# Nanobody mutations against an acyl carrier protein

The target is an acyl carrier protein from Actinomycetes.

Target sequence: MTQMNDNAPATRTLREEELTARVKDTVIAVLELDISREQLTEDTSLYSSFLGMDSMTLLHLLVTLEQEFGIEIDDEDVMNAEMKKVGSLIDLVGRLVVRDGAR

Starting nanobody, numbered sequentially: QVKLQESGGGLVQPGESLTLSCAVSVRINSKSLLGWYRQAPGKQREMVASILVAVATKYLDSVKGRFTVSRDNTKNTVKLQMNSLKPEDTAIYYCNANLYLGGERYEYWGQGTQVTVSS

Predicted structure:
Amino acid sequence: MTQMNDNAPATRTLREEELTARVKDTVIAVLELDISREQLTEDTSLYSSFLGMDSMTLLHLLVTLEQEFGIEIDDEDVMNAEMKKVGSLIDLVGRLVVRDGAR
Amino acid sequence: QVKLQESGGGLVQPGESLTLSCAVSVRINSKSLLGWYRQAPGKQREMVASILVAVATKYLDSVKGRFTVSRDNTKNTVKLQMNSLKPEDTAIYYCNANLYLGGERYEYWGQGTQVTVSS
């Protein structure tokens, strides 16, 4: 009988893809963007004119991310993350999910 | 009930500086959008500066480089440093907060503090 391969690298990749997709979908929904998840690349600036991010929308995004992932985002987390790109936001959420024992 | 109390207004000469302070009666955090608005006689109230978390700031174009908004979570205050003041900065300055309380967003205003820059 063939043993199952260790899927650790593929499993981590699948988990990373799922988290990435969930963060992107949240951004698209909060900002009401008419694009697909694939069109929102990780290199996209959070403050580009394409996204139309303003202070109220950023507030809504942070609160929605907390609700979606069961995490707490405080001032220190945001300052340390240097939130400039979509990828930076994904990285922040990923770290907080681990820290807070969330999913 | 949430209360916002401004201080630091006054009469100054052109080119001088003032620091406005706003005390917020509840804890402010990363989900507190805080800001300063001003209203001159006969004009619409306009946003001067806002701050969300420690680093996400916005400014009215005419005050950029002269005004700085900041917050001190340990003292539950938001401040507006106003440098190089001009007569056109004369207005009543209002503190504004958008806070999430119990899952709902509420907007609060202070009563305002007068800033007068001599012409």
């Amino acid at each position: 009988m063939t043993q199952m391969n260790d899927n650790a690298p593929a499993t981590r990749t699948l988990r990373e893809e799922e988290l990435t997709a969930r963060v992107k979908d949240t951004v698209i929904a909060v900002l009401e963007l008419d694009i697909s998840r694939e069109q929102l690349t990780e290199d996209t600036s959070l403050y580009s004119s394409f996204l139309g991010m303003d202070s109220m929308t950023l507030l809504h995004l942070l609160v929605t991310l907390e609700q979606e992932f069961g995490i707490e985002i405080d001032d220190e987390d945001v300052m340390n993350a240097e939130m400039k790109k979509v990828g930076s936001l994904i990285d922040l959420v990923g770290r907080l999910v681990v820290r807070d024992g969330a999913r | 009930q949430v209360k916002l109390q401004e201080s630091g207004g006054g009469l100054v000469q052109p080119g001088e500086s003032l620091t406005l302070s706003c005390a917020v009666s509840v804890r402010i955090n990363s989900k507190s959008l805080l800001g300063w608005y001003r209203q001159a006689p006969g004009k619409q109230r306009e946003m001067v500066a806002s701050i969300l978390v420690a680093v996400a700031t916005k400014y009215l174009d005419s005050v950029k480089g002269r005004f700085t908004v900041s917050r001190d979570n340990t003292k539950n205050t938001v401040k507006l440093q106003m440098n190089s003041l001009k007569p056109e900065d004369t207005a009543i300055y209002y503190c504004n907060a958008n806070l999430y309380l119990g899952g709902e967003r509420y907007e609060y205003w202070g009563q305002g503090t007068q800033v007068t820059v001599s012409s």

All structures and binding outcomes here were predicted by computation, and none was measured.

## Tyr100Ile

The binder's Tyr100, in CDR3, rested against the target's Leu59 and Val63. With Tyr100Ile, predicted binding was essentially unchanged, and the starting design remained the current lead. Isoleucine reached the same residues, suggesting that this nonpolar patch did not require an aromatic ring.

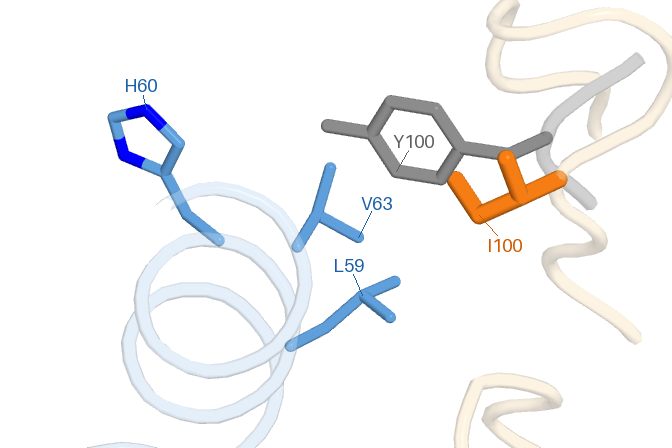
Tyr100Ile near Leu59, His60 and Val63, with the old side chain gray, the new one orange and target residues blue. Here and below, any dashes link polar atoms that lie close in one sampled model; the discussion ignores those that don't recur across predictions.

## Asn98Ala

Asn98, also in CDR3, lay against the target's Met56. Asn98Ala was predicted to diminish binding sharply. No reliable binding arrangement emerged; alanine may have been too short to support Met56 or the binder's own loop.

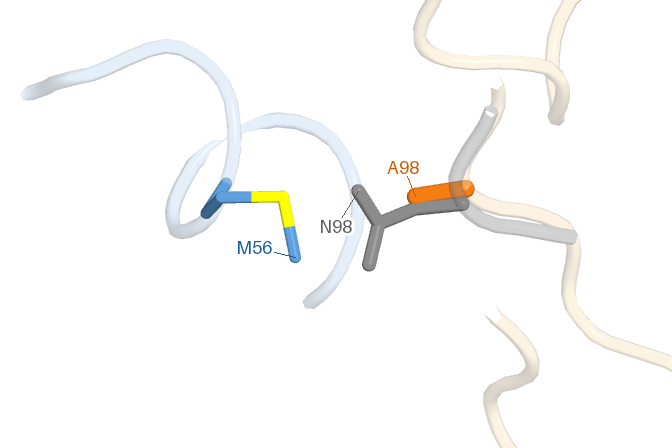
Asn98Ala beside the target's Met56.

## Leu33Asp

In CDR1, Leu33 touched the target's Ser55 and Met56. Predicted binding was far weaker with Leu33Asp, and the nanobody could not be placed with confidence. Burying a carboxylate against methionine was probably costly.

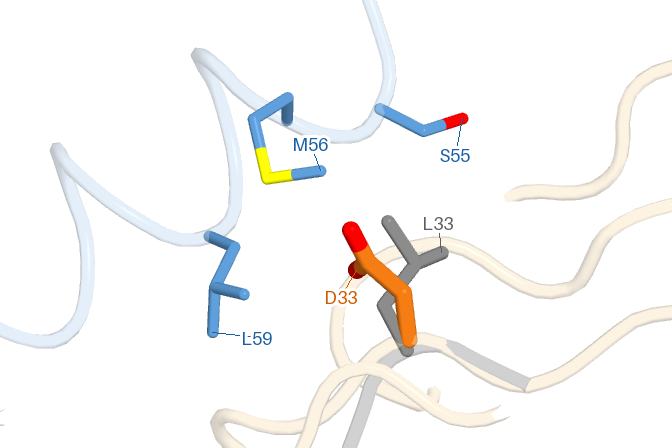
Leu33Asp, overlaid on the earlier design's pose, near the target's Ser55, Met56 and Leu59.

## Ser30Ala

Ser30 in CDR1 hydrogen-bonded to the target's Ile73 backbone and touched Asp74 and Asp75. Ser30Ala was predicted to boost binding and became the current lead. Alanine gave up the Ile73 bond but kept the other contacts, including a bond from its own backbone to Asp75. The hydroxyl seemed dispensable, although the contacts did not explain the gain.

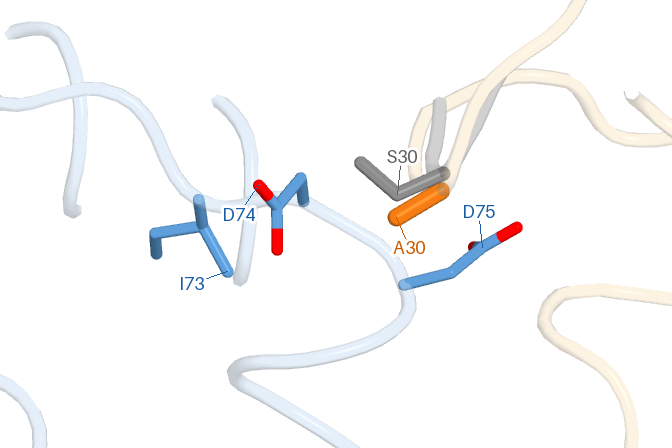
Ser30Ala beside the target's Ile73, Asp74 and Asp75.

## Val53Ala

Val53 in CDR2 met the target's Val78. Val53Ala left predicted binding about level and was not kept. Alanine still reached Val78, while the binder's Ala54 lost touch with the target's Met79. Valine's extra bulk apparently added little.

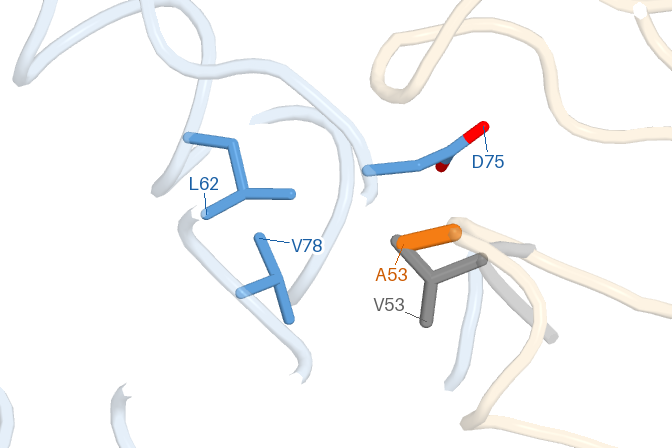
Val53Ala near the target's Leu62, Asp75 and Val78.

## Leu52Tyr and Tyr100Trp

This candidate enlarged Leu52 in CDR2, which sat against the target's Leu58 and Leu59, and Tyr100, which covered Leu59 and Val63. Predicted binding was much weaker, with no dependable model of the complex. Either larger ring might have crowded the target's helix.

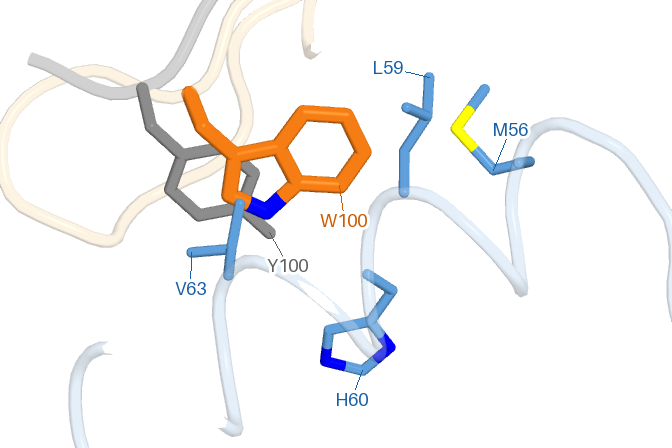
Tyr100Trp near the target's Met56, Leu59, His60 and Val63.

## Tyr100Val

Tyr100Val put a small branched residue where tyrosine spanned the target's Leu59 and Val63. The mutation was predicted to diminish binding. Valine touched only Val63, whereas the longer isoleucine had kept both, so reaching Leu59 probably mattered.

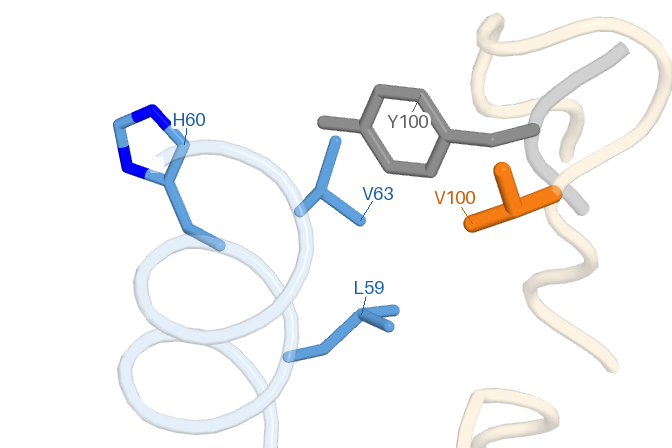
Tyr100Val near the target's Leu59, His60 and Val63.

## Lys31Arg and Arg105Gly

Lys31 in CDR1 formed a salt bridge with the target's Glu66, bonded to the Ile73 backbone and touched Leu59 and Val63. Arg105 in CDR3 leaned on the target's Met56. Together, the mutations made predicted binding far weaker and left the complex uncertain. Arginine's broader tip may have fitted poorly, or glycine may have uncovered Met56.

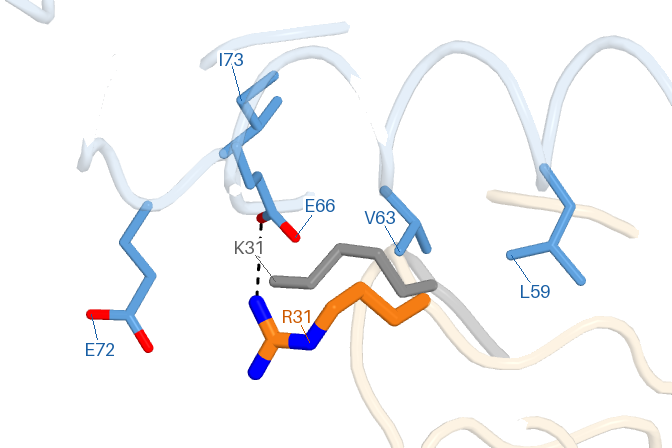
Lys31Arg among the target's Leu59, Val63, Glu66, Glu72 and Ile73.

## Ser32Ile, Ala54Pro and Lys58Glu

Ser32 in CDR1 had no consistent target contact. In CDR2, Ala54 touched the target's Met79 and Lys58 grazed Ser55. Predicted binding was stronger, and all three mutations entered the current lead.

Ile32 brushed the target's Leu59, Pro54 retained Met79, and Glu58 bonded to the Ser55 backbone despite lying near the like-charged Asp54. The binder's Tyr100 gained contact with His60, while Ala30 lost Asp74 and Lys31 lost Val63. The new bond or a proline-stiffened loop could have helped, but neither was tested alone.

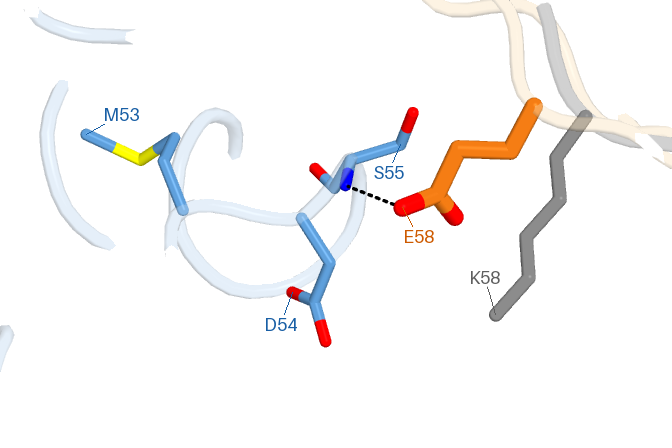
Lys58Glu beside the target's Met53, Asp54 and Ser55.

## Asn98Asp and Leu99Pro

In CDR3, Asn98 contacted the target's Met56 and Leu99 skimmed Leu59. This pair was predicted to diminish binding greatly. Asp98 only grazed Met56 and Leu59, Pro99 had no lasting contact, and the binder's Lys31 lost its bond to the target's Ile73. A charge near nonpolar residues or a distorted loop could have been responsible.

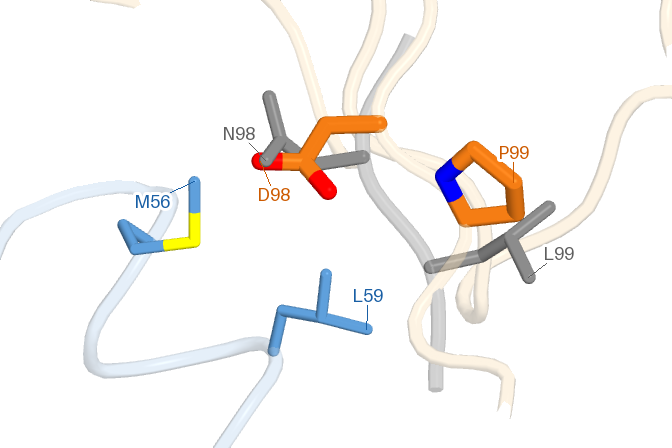
Asn98Asp and Leu99Pro near the target's Met56 and Leu59.

## Val53Gly and Ala56Ile

In CDR2, Val53 touched the target's Val78, while Ala56 only approached Tyr47, Ser55 and Leu58. Predicted binding was stronger with both mutations, making this candidate the current lead.

Ile56 nestled against the target's Leu58 and Val78, and Gly53 just brushed Asp75. The binder's Lys31 regained Val63, and Pro54 reached Asp75. Plausibly, isoleucine filled a nonpolar space while glycine made room, though their contributions were not separated.

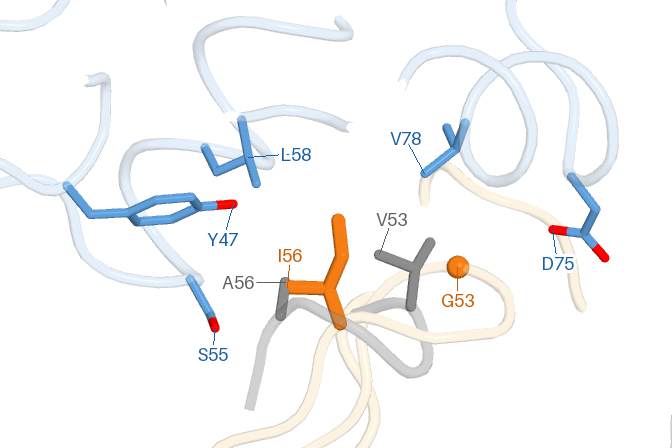
Ala56Ile and Val53Gly near the target's Tyr47, Ser55, Leu58, Asp75 and Val78.

## Lys31Arg, Gly53Tyr and Glu58Leu

Lys31 engaged the target's Val63, Glu66 and Ile73, Gly53 skimmed Asp75, and Glu58 hydrogen-bonded to Ser55. With all three replaced, predicted binding was far weaker.

Arg31 formed salt bridges with the target's Glu66 and Glu72, and Tyr53 spread over Leu62, Ile73, Asp74, Asp75 and Val78. However, Leu58 of the binder could not keep the Ser55 bonds, Ala30 lost its bond to Asp75, and Pro54 left Val78. The added contacts may have displaced more useful ones.

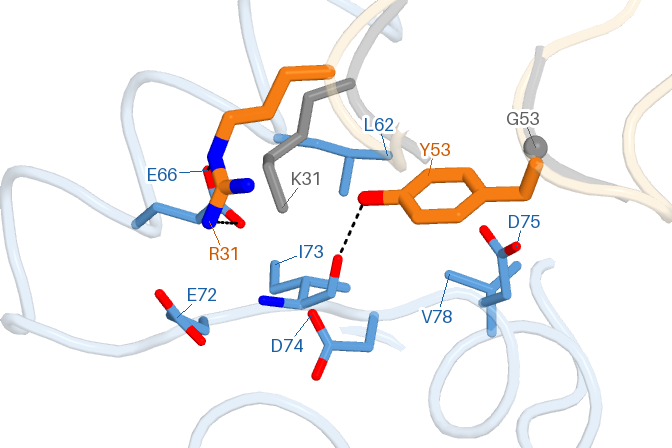
Lys31Arg and Gly53Tyr among the target's Leu62, Glu66, Glu72, Ile73, Asp74, Asp75 and Val78.

## Leu33Pro

Leu33 still lay against the target's Ser55 and Met56. Leu33Pro was predicted to diminish binding severely, and no trustworthy placement was found. Proline is short and restricts the backbone; considered alongside aspartate, it suggested a need for leucine's nonpolar reach.

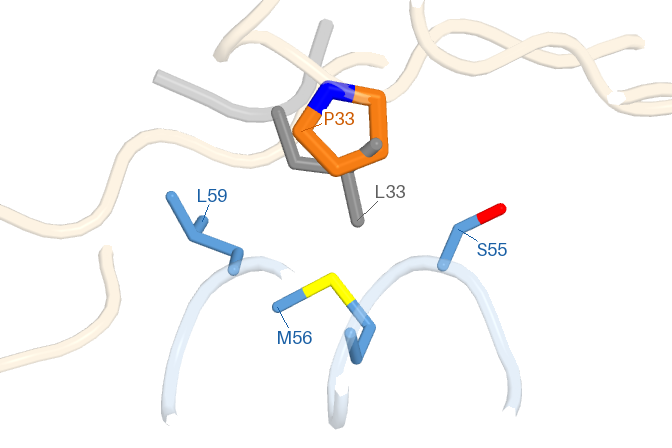
Leu33Pro near the target's Ser55, Met56 and Leu59.

## Lys31Ser and Pro54Thr

Lys31 supplied the salt bridge to the target's Glu66, and Pro54 contacted Asp75, Val78 and Met79. Predicted binding was weaker for this candidate. Ser31 made only a hydrogen bond to Glu66, and Thr54 touched only Asp75, although the binder's Val55 picked up Met79. Losing lysine's charge and length was a plausible cause, but threonine could have contributed.

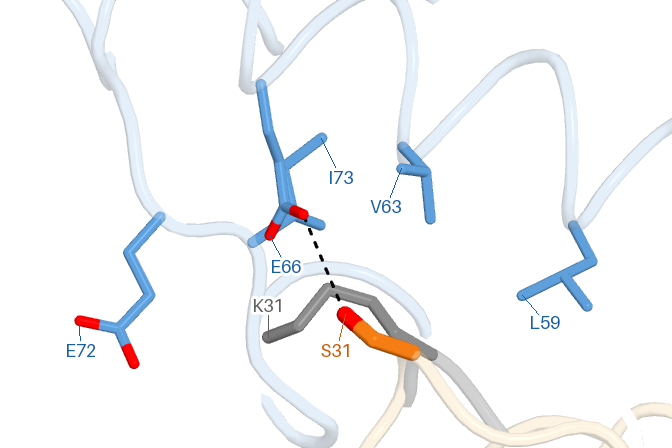
Lys31Ser near the target's Leu59, Val63, Glu66, Glu72 and Ile73.

## Pro54Thr, Leu99Ile and Tyr100Thr

Pro54 met the target's Asp75, Val78 and Met79, Leu99 grazed Leu59, and Tyr100 covered Leu59, His60 and Val63. The combination was predicted to diminish binding greatly. Thr54 only skimmed Met79, Ile99 made no regular contact, and Thr100 retained just Val63. This echoed Tyr100Val and may again have reflected insufficient reach, though the other mutations could have shared the blame.

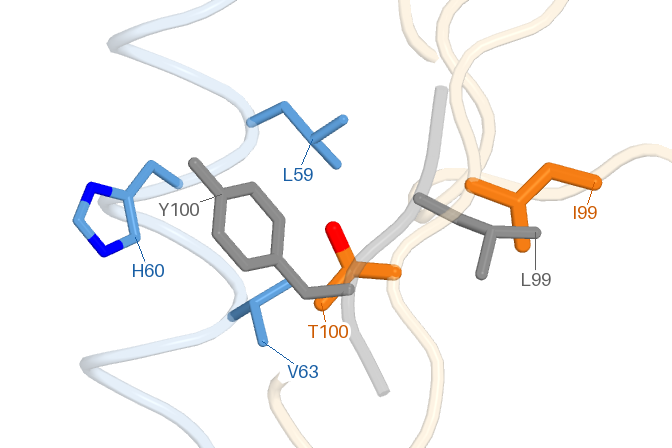
Tyr100Thr and Leu99Ile near the target's Leu59, His60 and Val63.

## Pro54Arg

Pro54Arg placed a long, charged side chain where proline touched the target's Asp75, Val78 and Met79. Predicted binding held about steady, so the current lead stayed. Arginine formed a salt bridge with Asp75, which perhaps offset its loss of the nonpolar contacts.

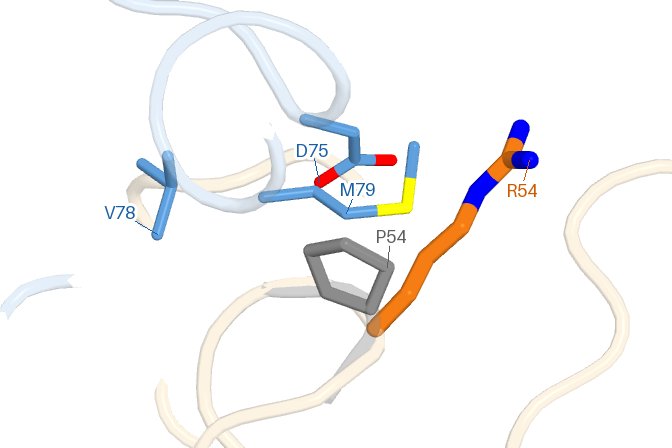
Pro54Arg beside the target's Asp75, Val78 and Met79.

## Asn29Ile

Asn29 in CDR1 made only glancing contact with the target's Asp75. Predicted binding was weaker with Asn29Ile. Isoleucine made the same faint contact, so the interface offered no clear explanation.

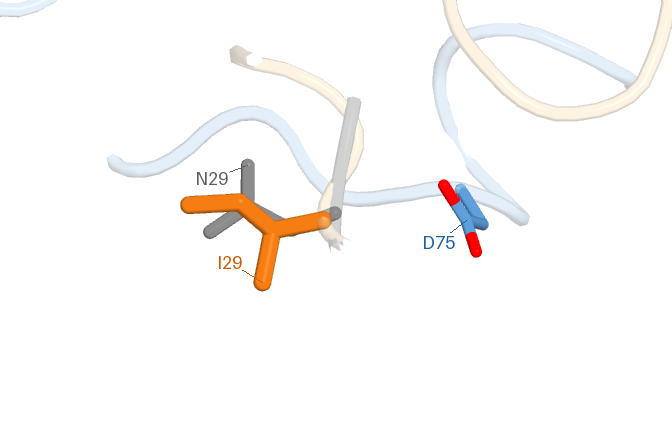
Asn29Ile near the target's Asp75.

## Ile32Arg, Leu52Val and Pro54Ile

Ile32 brushed the target's Leu59, Leu52 rested on Leu58 and Leu59, and Pro54 touched Asp75, Val78 and Met79. Predicted binding was much weaker after these mutations. Arg32 still grazed Leu59, Val52 touched Ser55 instead of the leucines, and Ile54 kept only Asp75. The binder's Ser50 gained a bond to Ser55, but the combined loss of nonpolar contact probably outweighed it.

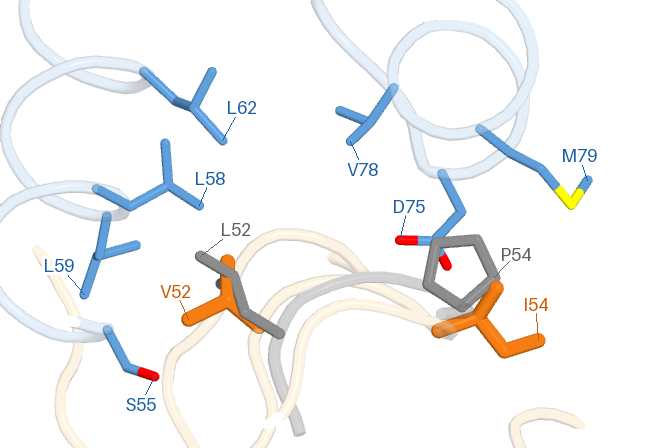
Leu52Val and Pro54Ile near the target's Ser55, Leu58, Leu59, Leu62, Asp75, Val78 and Met79.

## Gly53Arg

Gly53 lay just within reach of the target's Asp75. Gly53Arg was predicted to diminish binding sharply. Arginine touched Asp75 and Val78 without forming a salt bridge. The binder's Lys31 lost Val63 and its Ile73 bond, and Pro54 lost Val78, suggesting that bulk here pushed neighbors out of place.

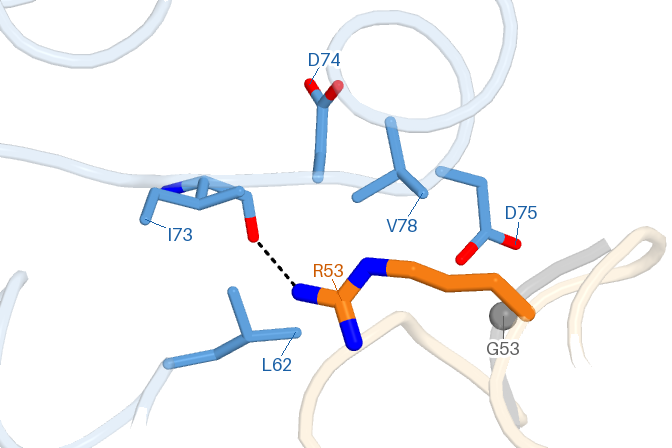
Gly53Arg among the target's Leu62, Ile73, Asp74, Asp75 and Val78.

## What the target wants from a binder

The best design overall carried Ser30Ala, Ser32Ile, Val53Gly, Ala54Pro, Ala56Ile and Lys58Glu. Its predicted binding was far stronger than the starting design's, with moderate confidence in the modelled interface.

Final sequence: QVKLQESGGGLVQPGESLTLSCAVSVRINAKILLGWYRQAPGKQREMVASILGPVITEYLDSVKGRFTVSRDNTKNTVKLQMNSLKPEDTAIYYCNANLYLGGERYEYWGQGTQVTVSS

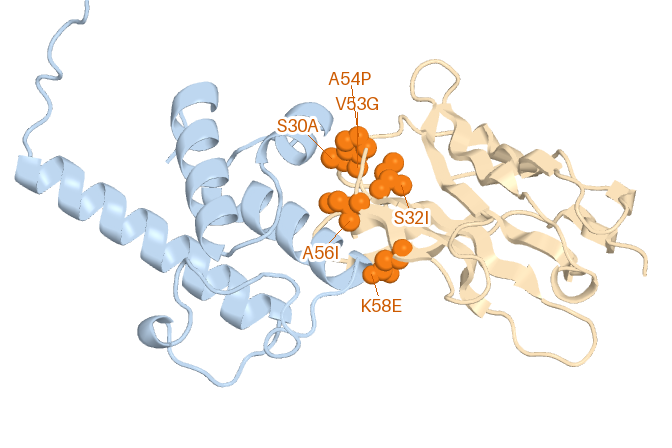
The final complex, with the target pale blue, the binder pale orange and side chains that differ from the start shown as orange spheres.

The predictions favored nonpolar cover for the target's helical surface: binder Leu33 on Met56, Leu52 on Leu58 and Leu59, and Ile56 on Leu58 and Val78. Position 100 needed enough reach for Leu59 and Val63, which tyrosine or isoleucine supplied. Asn98 was best retained beside Met56, which Arg105 also touched.

Around this patch, the favored design paired binder Lys31 with the target's Glu66 and Ile73 backbone, and Glu58 with Ser55. The target's Asp75 was held by the binder's Ala30 backbone and framework residues Arg71 and Asn73. Alanine was preferred to serine at binder position 30, while 54 accepted proline or arginine.

The predictions argued against bulk at binder position 53, aspartate or proline at 33, isoleucine at 29, and short side chains at 98 or 100. Replacing Lys31 or Leu52 also looked unfavorable, although both were changed only alongside other mutations.